Minibinder variants against serine/threonine-protein kinase BtrW

Target, BtrW from the PVC group: MPQMIAERSWRFPNRMPALTKVVREVSAWMDELPFSNRAKYSATLTVEEMGSNIVKYAYDDSDEHEIHLHMVANQDVVEITFEDDGHPFDPTQQPPPDMEKIVAAPKSGGLGIELVRRISEKMHYFRQNNRNRLTVAIRRLEAHDTQLLAFT

Starting minibinder: NQALREVRYKRILTQMFIALLEEYYSQYKEAGKTDGAAAKVAKKLKGAINILKEYLASIEGEERRIEEALS

Co-folded model of the target and the binder:
Amino acid sequence: MPQMIAERSWRFPNRMPALTKVVREVSAWMDELPFSNRAKYSATLTVEEMGSNIVKYAYDDSDEHEIHLHMVANQDVVEITFEDDGHPFDPTQQPPPDMEKIVAAPKSGGLGIELVRRISEKMHYFRQNNRNRLTVAIRRLEAHDTQLLAFT
Amino acid sequence: NQALREVRYKRILTQMFIALLEEYYSQYKEAGKTDGAAAKVAKKLKGAINILKEYLASIEGEERRIEEALS
Repeated sequence: MPQMIAERSWRFPNRMPALTKVVREVSAWMDELPFSNRAKYSATLTVEEMGSNIVKYAYDDSDEHEIHLHMVANQDVVEITFEDDGHPFDPTQQPPPDMEKIVAAPKSGGLGIELVRRISEKMHYFRQNNRNRLTVAIRRLEAHDTQLLAFT
Repeated sequence: NQALREVRYKRILTQMFIALLEEYYSQYKEAGKTDGAAAKVAKKLKGAINILKEYLASIEGEERRIEEALS
């Protein structure tokens, strides 16, 4: 079983300024860990994209709702878990992006989930008790066969 | 340095999106040999990639400026 290196949780309101602050804190937290640069930026991107989906789309009202983020880093991966009580949304069951529609509507931002799916080692969605739980695992170090985004 | 960290994140994110779009470009370019709608998508993807590459060059310039200011 992989040894845990570090663990941290955040609870924050479904507001973009709060998410922006959390993303900066995640970036700083990842900087302290023995992860590759690609892994650190991939984890930060995952938090930003999945968090922004919850803030923007999980609720129909203007009420304040609490988002839970939990991150566990071990020798193999960092696991990033979001929980919210918004509408069901399973990113693992979304169709491939419709590139004809995306290029036809240039203001569309429909690629974030697809990018997260491609950079992640694993993505798992679970819904119970009116709560969404999404776990994304980002590999700590690059493997040869996962060099799609192997940048400096 | 906060400014350097933020511009580096922007650079890496832009590189990731370019790589993703280039994969789709390859797929649609190949399909476009026998499908006119796919060829049109490939052409638009190539245009978007070129715009992002220009933006990437701008980010790289900003990153270099910040690095030089800190040295």

All structures and binding effects described here are computed by a model, not measured.

1. The first candidate makes the edit Met16→Ile in helix 1 of the binder, where the methionine rests against the target's Leu115 and Leu149. In a word, the prediction is worse, and the starting design remains the current lead. The variant cannot be placed on the target with confidence, so there are no contacts to explain the drop.

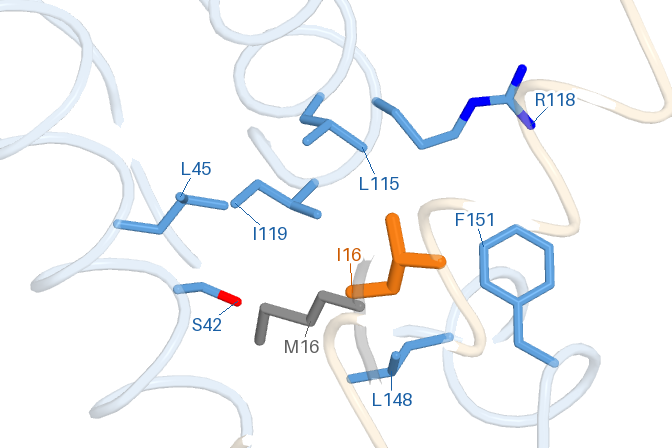
Met16→Ile near target Leu45, Leu115 and Phe151, with the old side chain in gray, the new one in orange and the target's residues in blue. In every panel, a dashed line is a polar contact in that particular model; the discussion ignores those that don't recur across predictions.

2. Tyr24→Gln replaces a helix 1 ring that lies against target Pro97 and Met99 and hydrogen-bonds to Glu114. Checked in silico, it looks like a large downgrade and is not kept. No reliable bound arrangement emerges. Glutamine can still form hydrogen bonds, so the likelier loss is the nonpolar surface that the ring offers this patch.

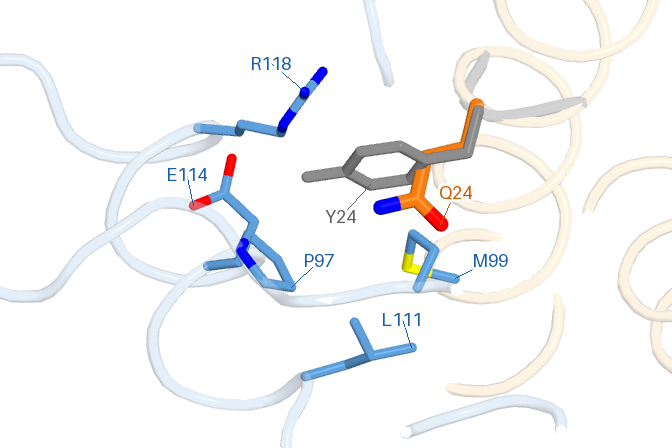
Tyr24→Gln, laid onto the earlier design's pose, with target Pro97, Met99 and Glu114.

3. Met16→Lys puts a positive charge at the binder position that touches target Leu115 and Leu149. We'd expect binding to be much weaker than that of the current lead, which stays. The model finds no convincing placement, but the cost of holding a charge among leucines is a plausible cause.

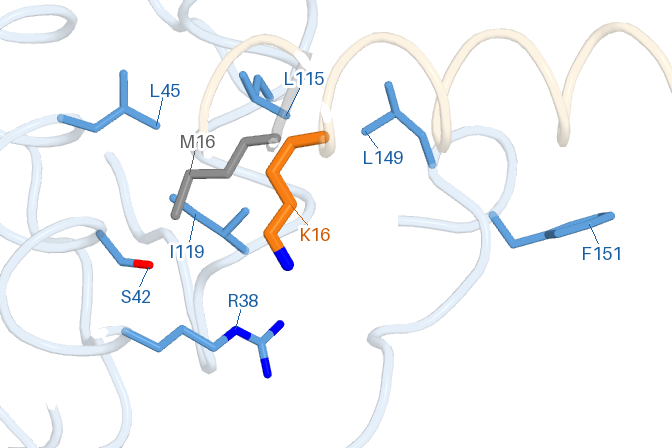
Met16→Lys with target Arg38, Leu45, Leu115 and Leu149.

4. Arg5→His changes a residue early in helix 1 that forms a salt bridge with target Asp31. The predicted effect is neutral, and the current lead keeps its arginine. His5 leans on target Tyr41 instead, as binder Arg8 now does too. Either this packing offsets the lost salt bridge, or the bridge contributes little.

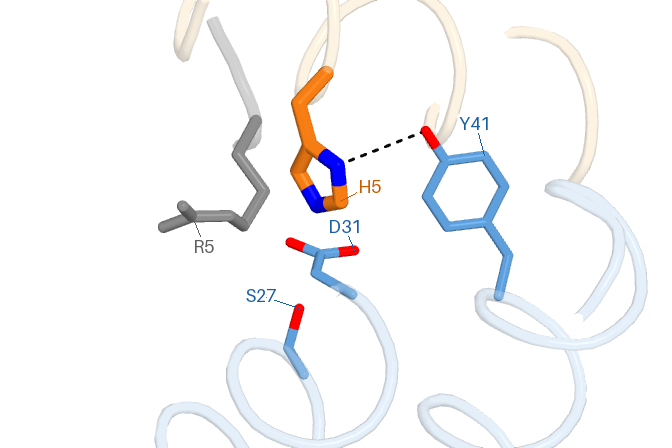
Arg5→His with target Ser27, Asp31 and Tyr41.

5. Met16→Leu exchanges the binder methionine beside target Leu115 and Leu149 for a nonpolar residue of similar size. In silico this looks like a downgrade, so it is dropped. The bound arrangement is uncertain. Leucine and isoleucine are both branched, which suggests that shape matters here as well as hydrophobicity.

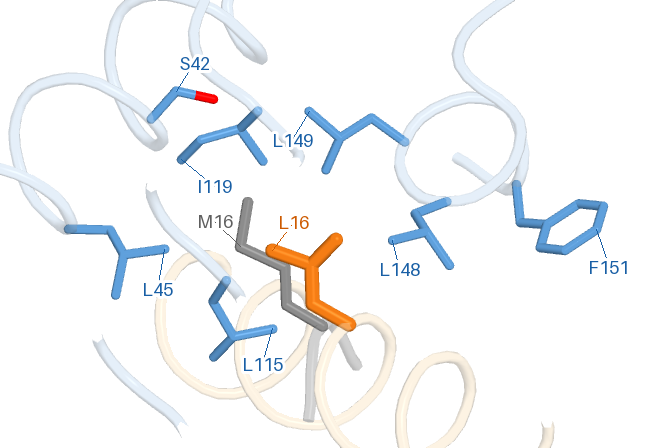
Met16→Leu with target Leu45, Leu115, Leu149 and Phe151.

6. Phe17→Gln removes a helix 1 ring that contacts target Leu111 and Leu115. Binding is expected to be much stronger, and this candidate becomes the current lead. Gln17 touches only Leu111, while binder Leu21 reaches target Ile102 and Leu111, and binder Tyr9 adds packing against Glu48. The binder gives up the contacts of Met16 with Leu115 and of Val41 with Glu100, along with Tyr24's hydrogen bond to Glu114. The bulky ring may keep neighboring residues from settling onto the target.

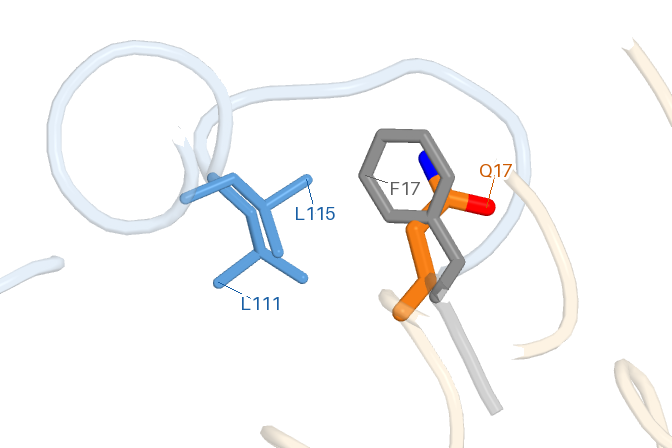
Phe17→Gln with target Leu111 and Leu115.

7. Ala48→Asp alters helix 2 of the binder, where the alanine sits against target Val103 and Pro106. The prediction, in short, is far worse, and the edit is discarded. The model cannot settle on a trustworthy complex. A carboxylate pressed against these nonpolar residues would probably shed water without gaining a partner, and it may also be too large.

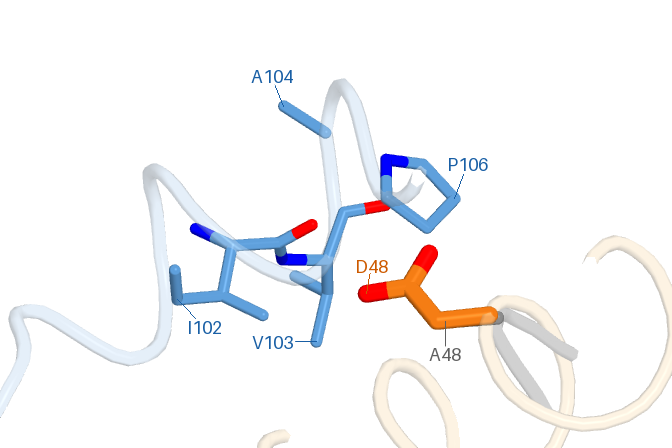
Ala48→Asp, laid onto the earlier design's pose, with target Ile102, Val103 and Pro106.

8. Arg8→Ile replaces a helix 1 arginine that lies along target Tyr41. The computed result is a downgrade, so Arg8 stays. Ile8 touches the same tyrosine, and the contacts alone do not explain the difference. A long, flexible, positively charged side chain may suit the aromatic ring better than a short, branched one.

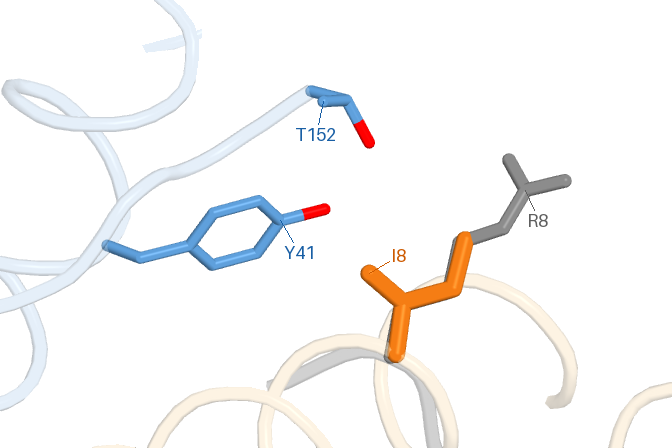
Arg8→Ile with target Tyr41 and Thr152.

9. Val41→Met lengthens a residue in binder helix 2 that only grazes target Met99. For this variant we'd expect stronger binding, and it takes over as the current lead. Met41 packs against target Met99, Glu100 and Val103. Its longer, flexible side chain seems to fill space that valine cannot reach.

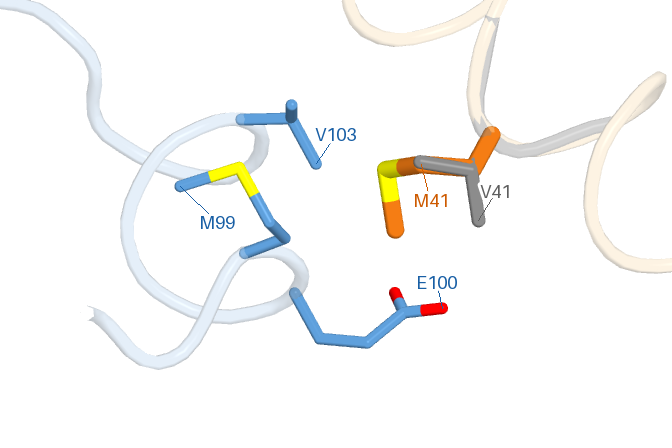
Val41→Met with target Met99, Glu100 and Val103.

10. Tyr24→Ile swaps the binder ring covering target Pro97 and Met99 for an aliphatic side chain. The one-word prediction is neutral, and Tyr24 is retained. Ile24 holds on to Met99 but not Pro97, while binder Tyr28 loses Met99 and binder Arg5 loses target Ala28. Set beside the glutamine result on the starting design, this suggests that nonpolar character matters more here than the ring or its hydroxyl.

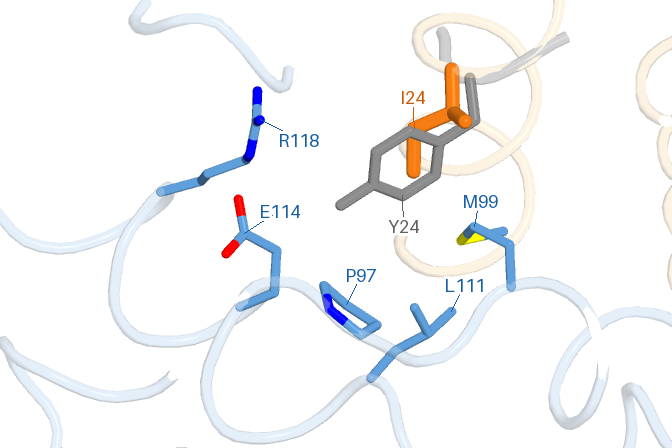
Tyr24→Ile with target Pro97, Met99 and Glu114.

11. Met16→Ala trims a binder side chain that, in the current lead, touches target Leu149 and Phe151. Checked in silico, it looks like a wash and is not carried forward. Ala16 still meets Leu149, and binder Arg5 slips off target Ala28. The position may tolerate lost bulk better than branching or charge, although those edits were made on a different lead.

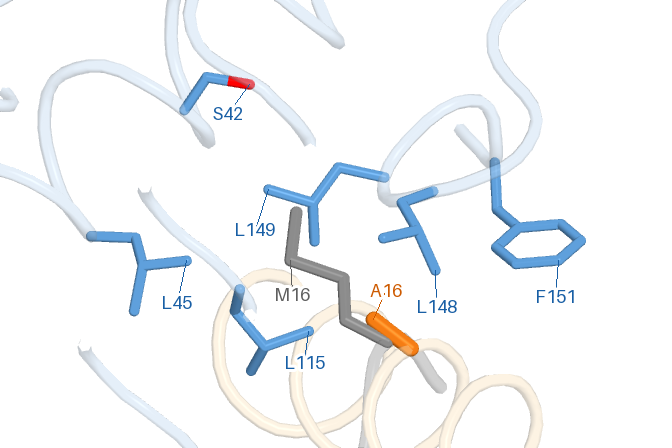
Met16→Ala with target Leu45, Leu149 and Phe151.

12. Tyr55→Glu puts an acid in binder helix 2, where the tyrosine rests on target Lys107. We'd expect binding on par with that of the current lead, which is unchanged. Glu55 forms a salt bridge with the lysine, and binder Arg5 loses its contact with target Ala28. A charge pair appears to be an even trade for ring packing at this loop.

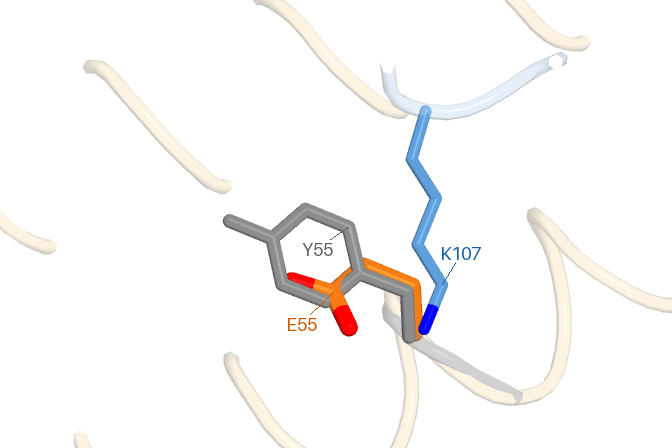
Tyr55→Glu with target Lys107.

13. Arg5→Ala removes the binder side chain that touches target Ser27 and Ala28 and pairs with Asp31. The modelled outcome sums up as neutral, so the current lead stands. Ala5 makes no lasting contact, binder Ile12 picks up target Thr152, and binder Gln17 leaves Leu111. With histidine also tolerated, the Asp31 salt bridge seems dispensable.

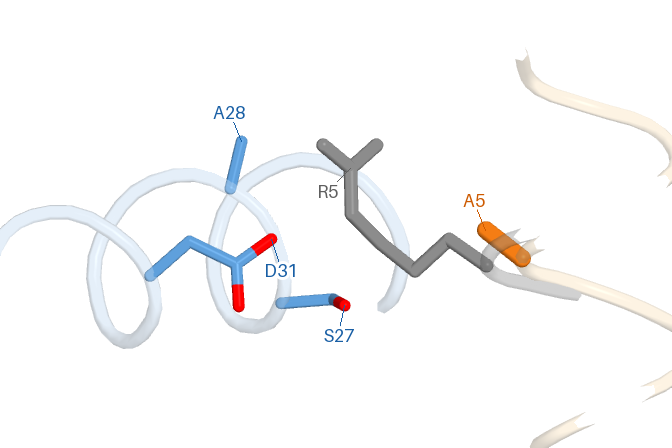
Arg5→Ala with target Ser27, Ala28 and Asp31.

14. Lys44→His changes a helix 2 lysine that forms a salt bridge with target Glu100 and lies against Val103. In silico it is a downgrade, and Lys44 remains. His44 keeps the Val103 contact but not the bridge, and binder Leu20 loses target Arg118. Being shorter and mostly uncharged, histidine is probably a poor partner for the glutamate.

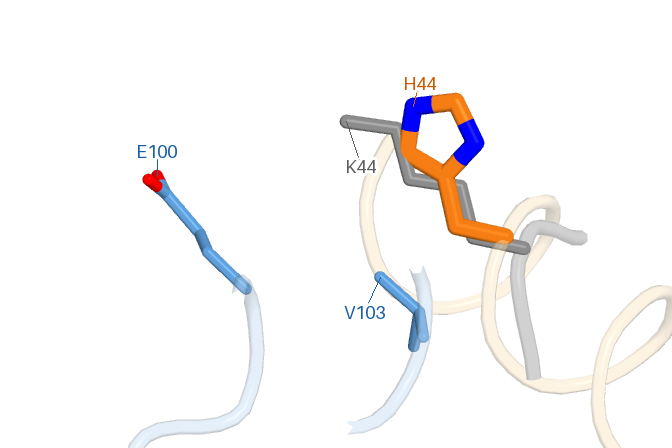
Lys44→His with target Glu100 and Val103.

15. Leu20→Pro edits a helix 1 residue nestled among target Leu111, Glu114, Leu115 and Arg118. Expected binding is far weaker than the current lead's, and the candidate is set aside. The binder docks differently, with Pro20 touching only Arg118. Proline lacks the backbone hydrogen that a helix uses for bonding, so the edit likely distorts helix 1 as well as removing leucine's packing.

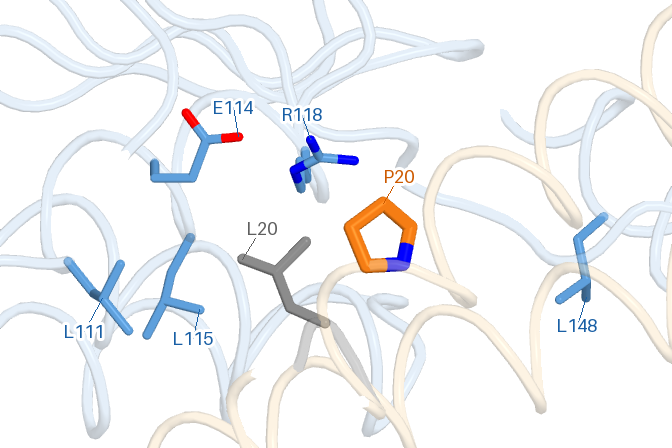
Leu20→Pro with target Leu111, Glu114, Leu115 and Arg118.

16. Ile12→Ala shrinks a helix 1 residue in contact with target Tyr41 and Phe151. In a word, the prediction is better, making this candidate the current lead. Ala12 still touches Tyr41, while binder Gln15 now reaches Phe151 and binder Met16 reaches Tyr41. The smaller side chain may let this stretch of helix sit more snugly on the target.

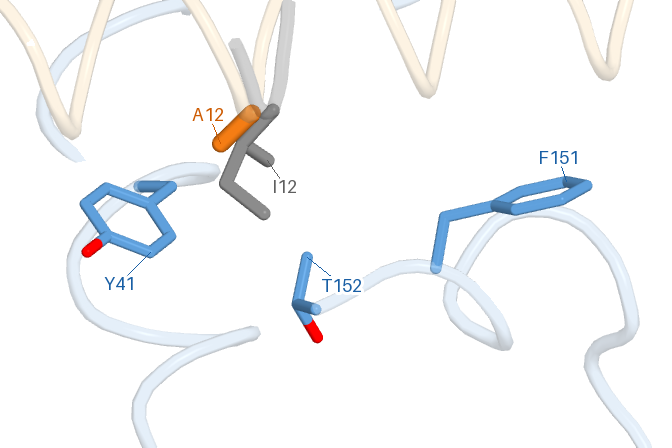
Ile12→Ala with target Tyr41, Phe151 and Thr152.

17. Leu13→Asn places a polar side chain where the binder's leucine meets target Leu45. Checked computationally, it looks like a wash, and Leu13 is kept. Asn13 only brushes target Leu45, Glu48 and Leu115, while binder Met16 shifts from Tyr41 to Leu45 and Leu149. That shift may make up for the lighter packing.

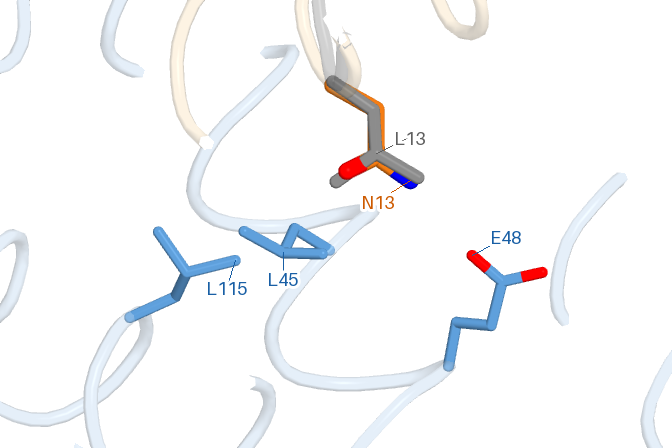
Leu13→Asn with target Leu45, Glu48 and Leu115.

18. Tyr55→Trp enlarges the binder ring that lies against target Lys107. We'd expect binding to roughly match the current lead's, so the edit is not adopted. Trp55 rests on the same lysine, and binder Gln15 loses target Phe151. The larger ring finds no new partner, which may be why it adds nothing.

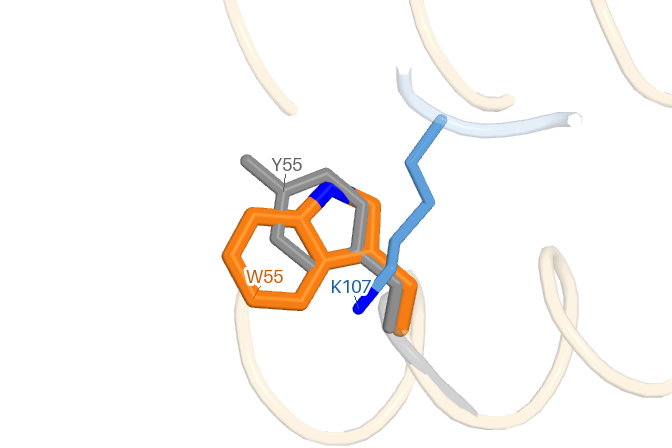
Tyr55→Trp with target Lys107.

19. Leu13→Ile changes the branching of the binder residue next to target Leu45. The predicted verdict is neutral, and the current lead holds. Ile13 makes the same contact. Together with the asparagine result, this points to a fairly permissive position.

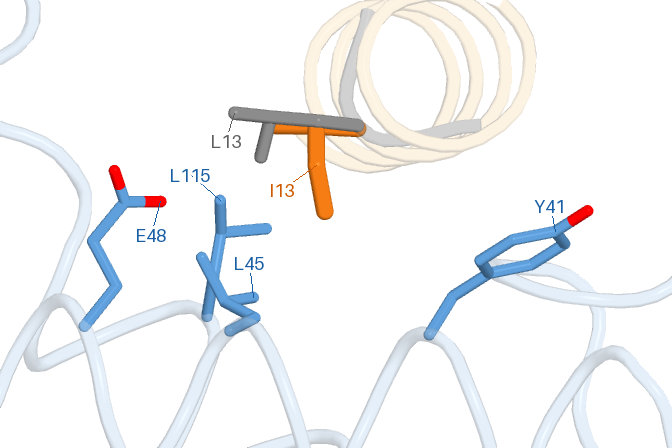
Leu13→Ile with target Tyr41, Leu45, Glu48 and Leu115.

The best design overall is candidate 16, which carries Phe17→Gln, Val41→Met and Ile12→Ala. It is predicted to bind far better than the starting design, with a confidently modelled interface.

Its sequence: NQALREVRYKRALTQMQIALLEEYYSQYKEAGKTDGAAAKMAKKLKGAINILKEYLASIEGEERRIEEALS

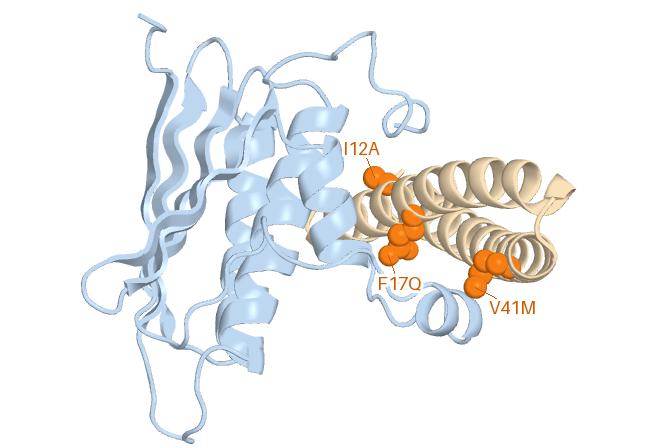
The whole final complex, with the target in pale blue, the binder in pale orange and the side chains that differ from the start as orange spheres.

Against BtrW, the predictions favor a largely nonpolar two-helix face supported by polar pairs. On binder helix 1, Tyr9 lies across target Tyr41, Thr44 and Leu45 and hydrogen-bonds to Glu48. Leu20 covers target Leu111, Glu114 and Leu115, and position 24 suits a hydrophobic side chain, tyrosine or isoleucine, against target Met99. Binder Glu6 and Glu23 pair with target Arg24 and Arg118, although no edit tests them or Tyr9. On helix 2, the predictions favor a long, flexible methionine at 41 over target Met99 and Val103, a lysine at 44 to pair with Glu100, and a small alanine at 48 against Val103 and Pro106.

More bulk is not always preferred: alanine beats isoleucine at binder position 12, and glutamine far outdoes phenylalanine at 17, apparently by letting their neighbors engage. Positions 5, 13 and 55 accept the substitutions tried without predicted gain. The edits to avoid most are proline at 20, lysine at 16, aspartate at 48 and glutamine at 24. Smaller but clear predicted losses come from leucine or isoleucine at 16, isoleucine at 8 and histidine at 44.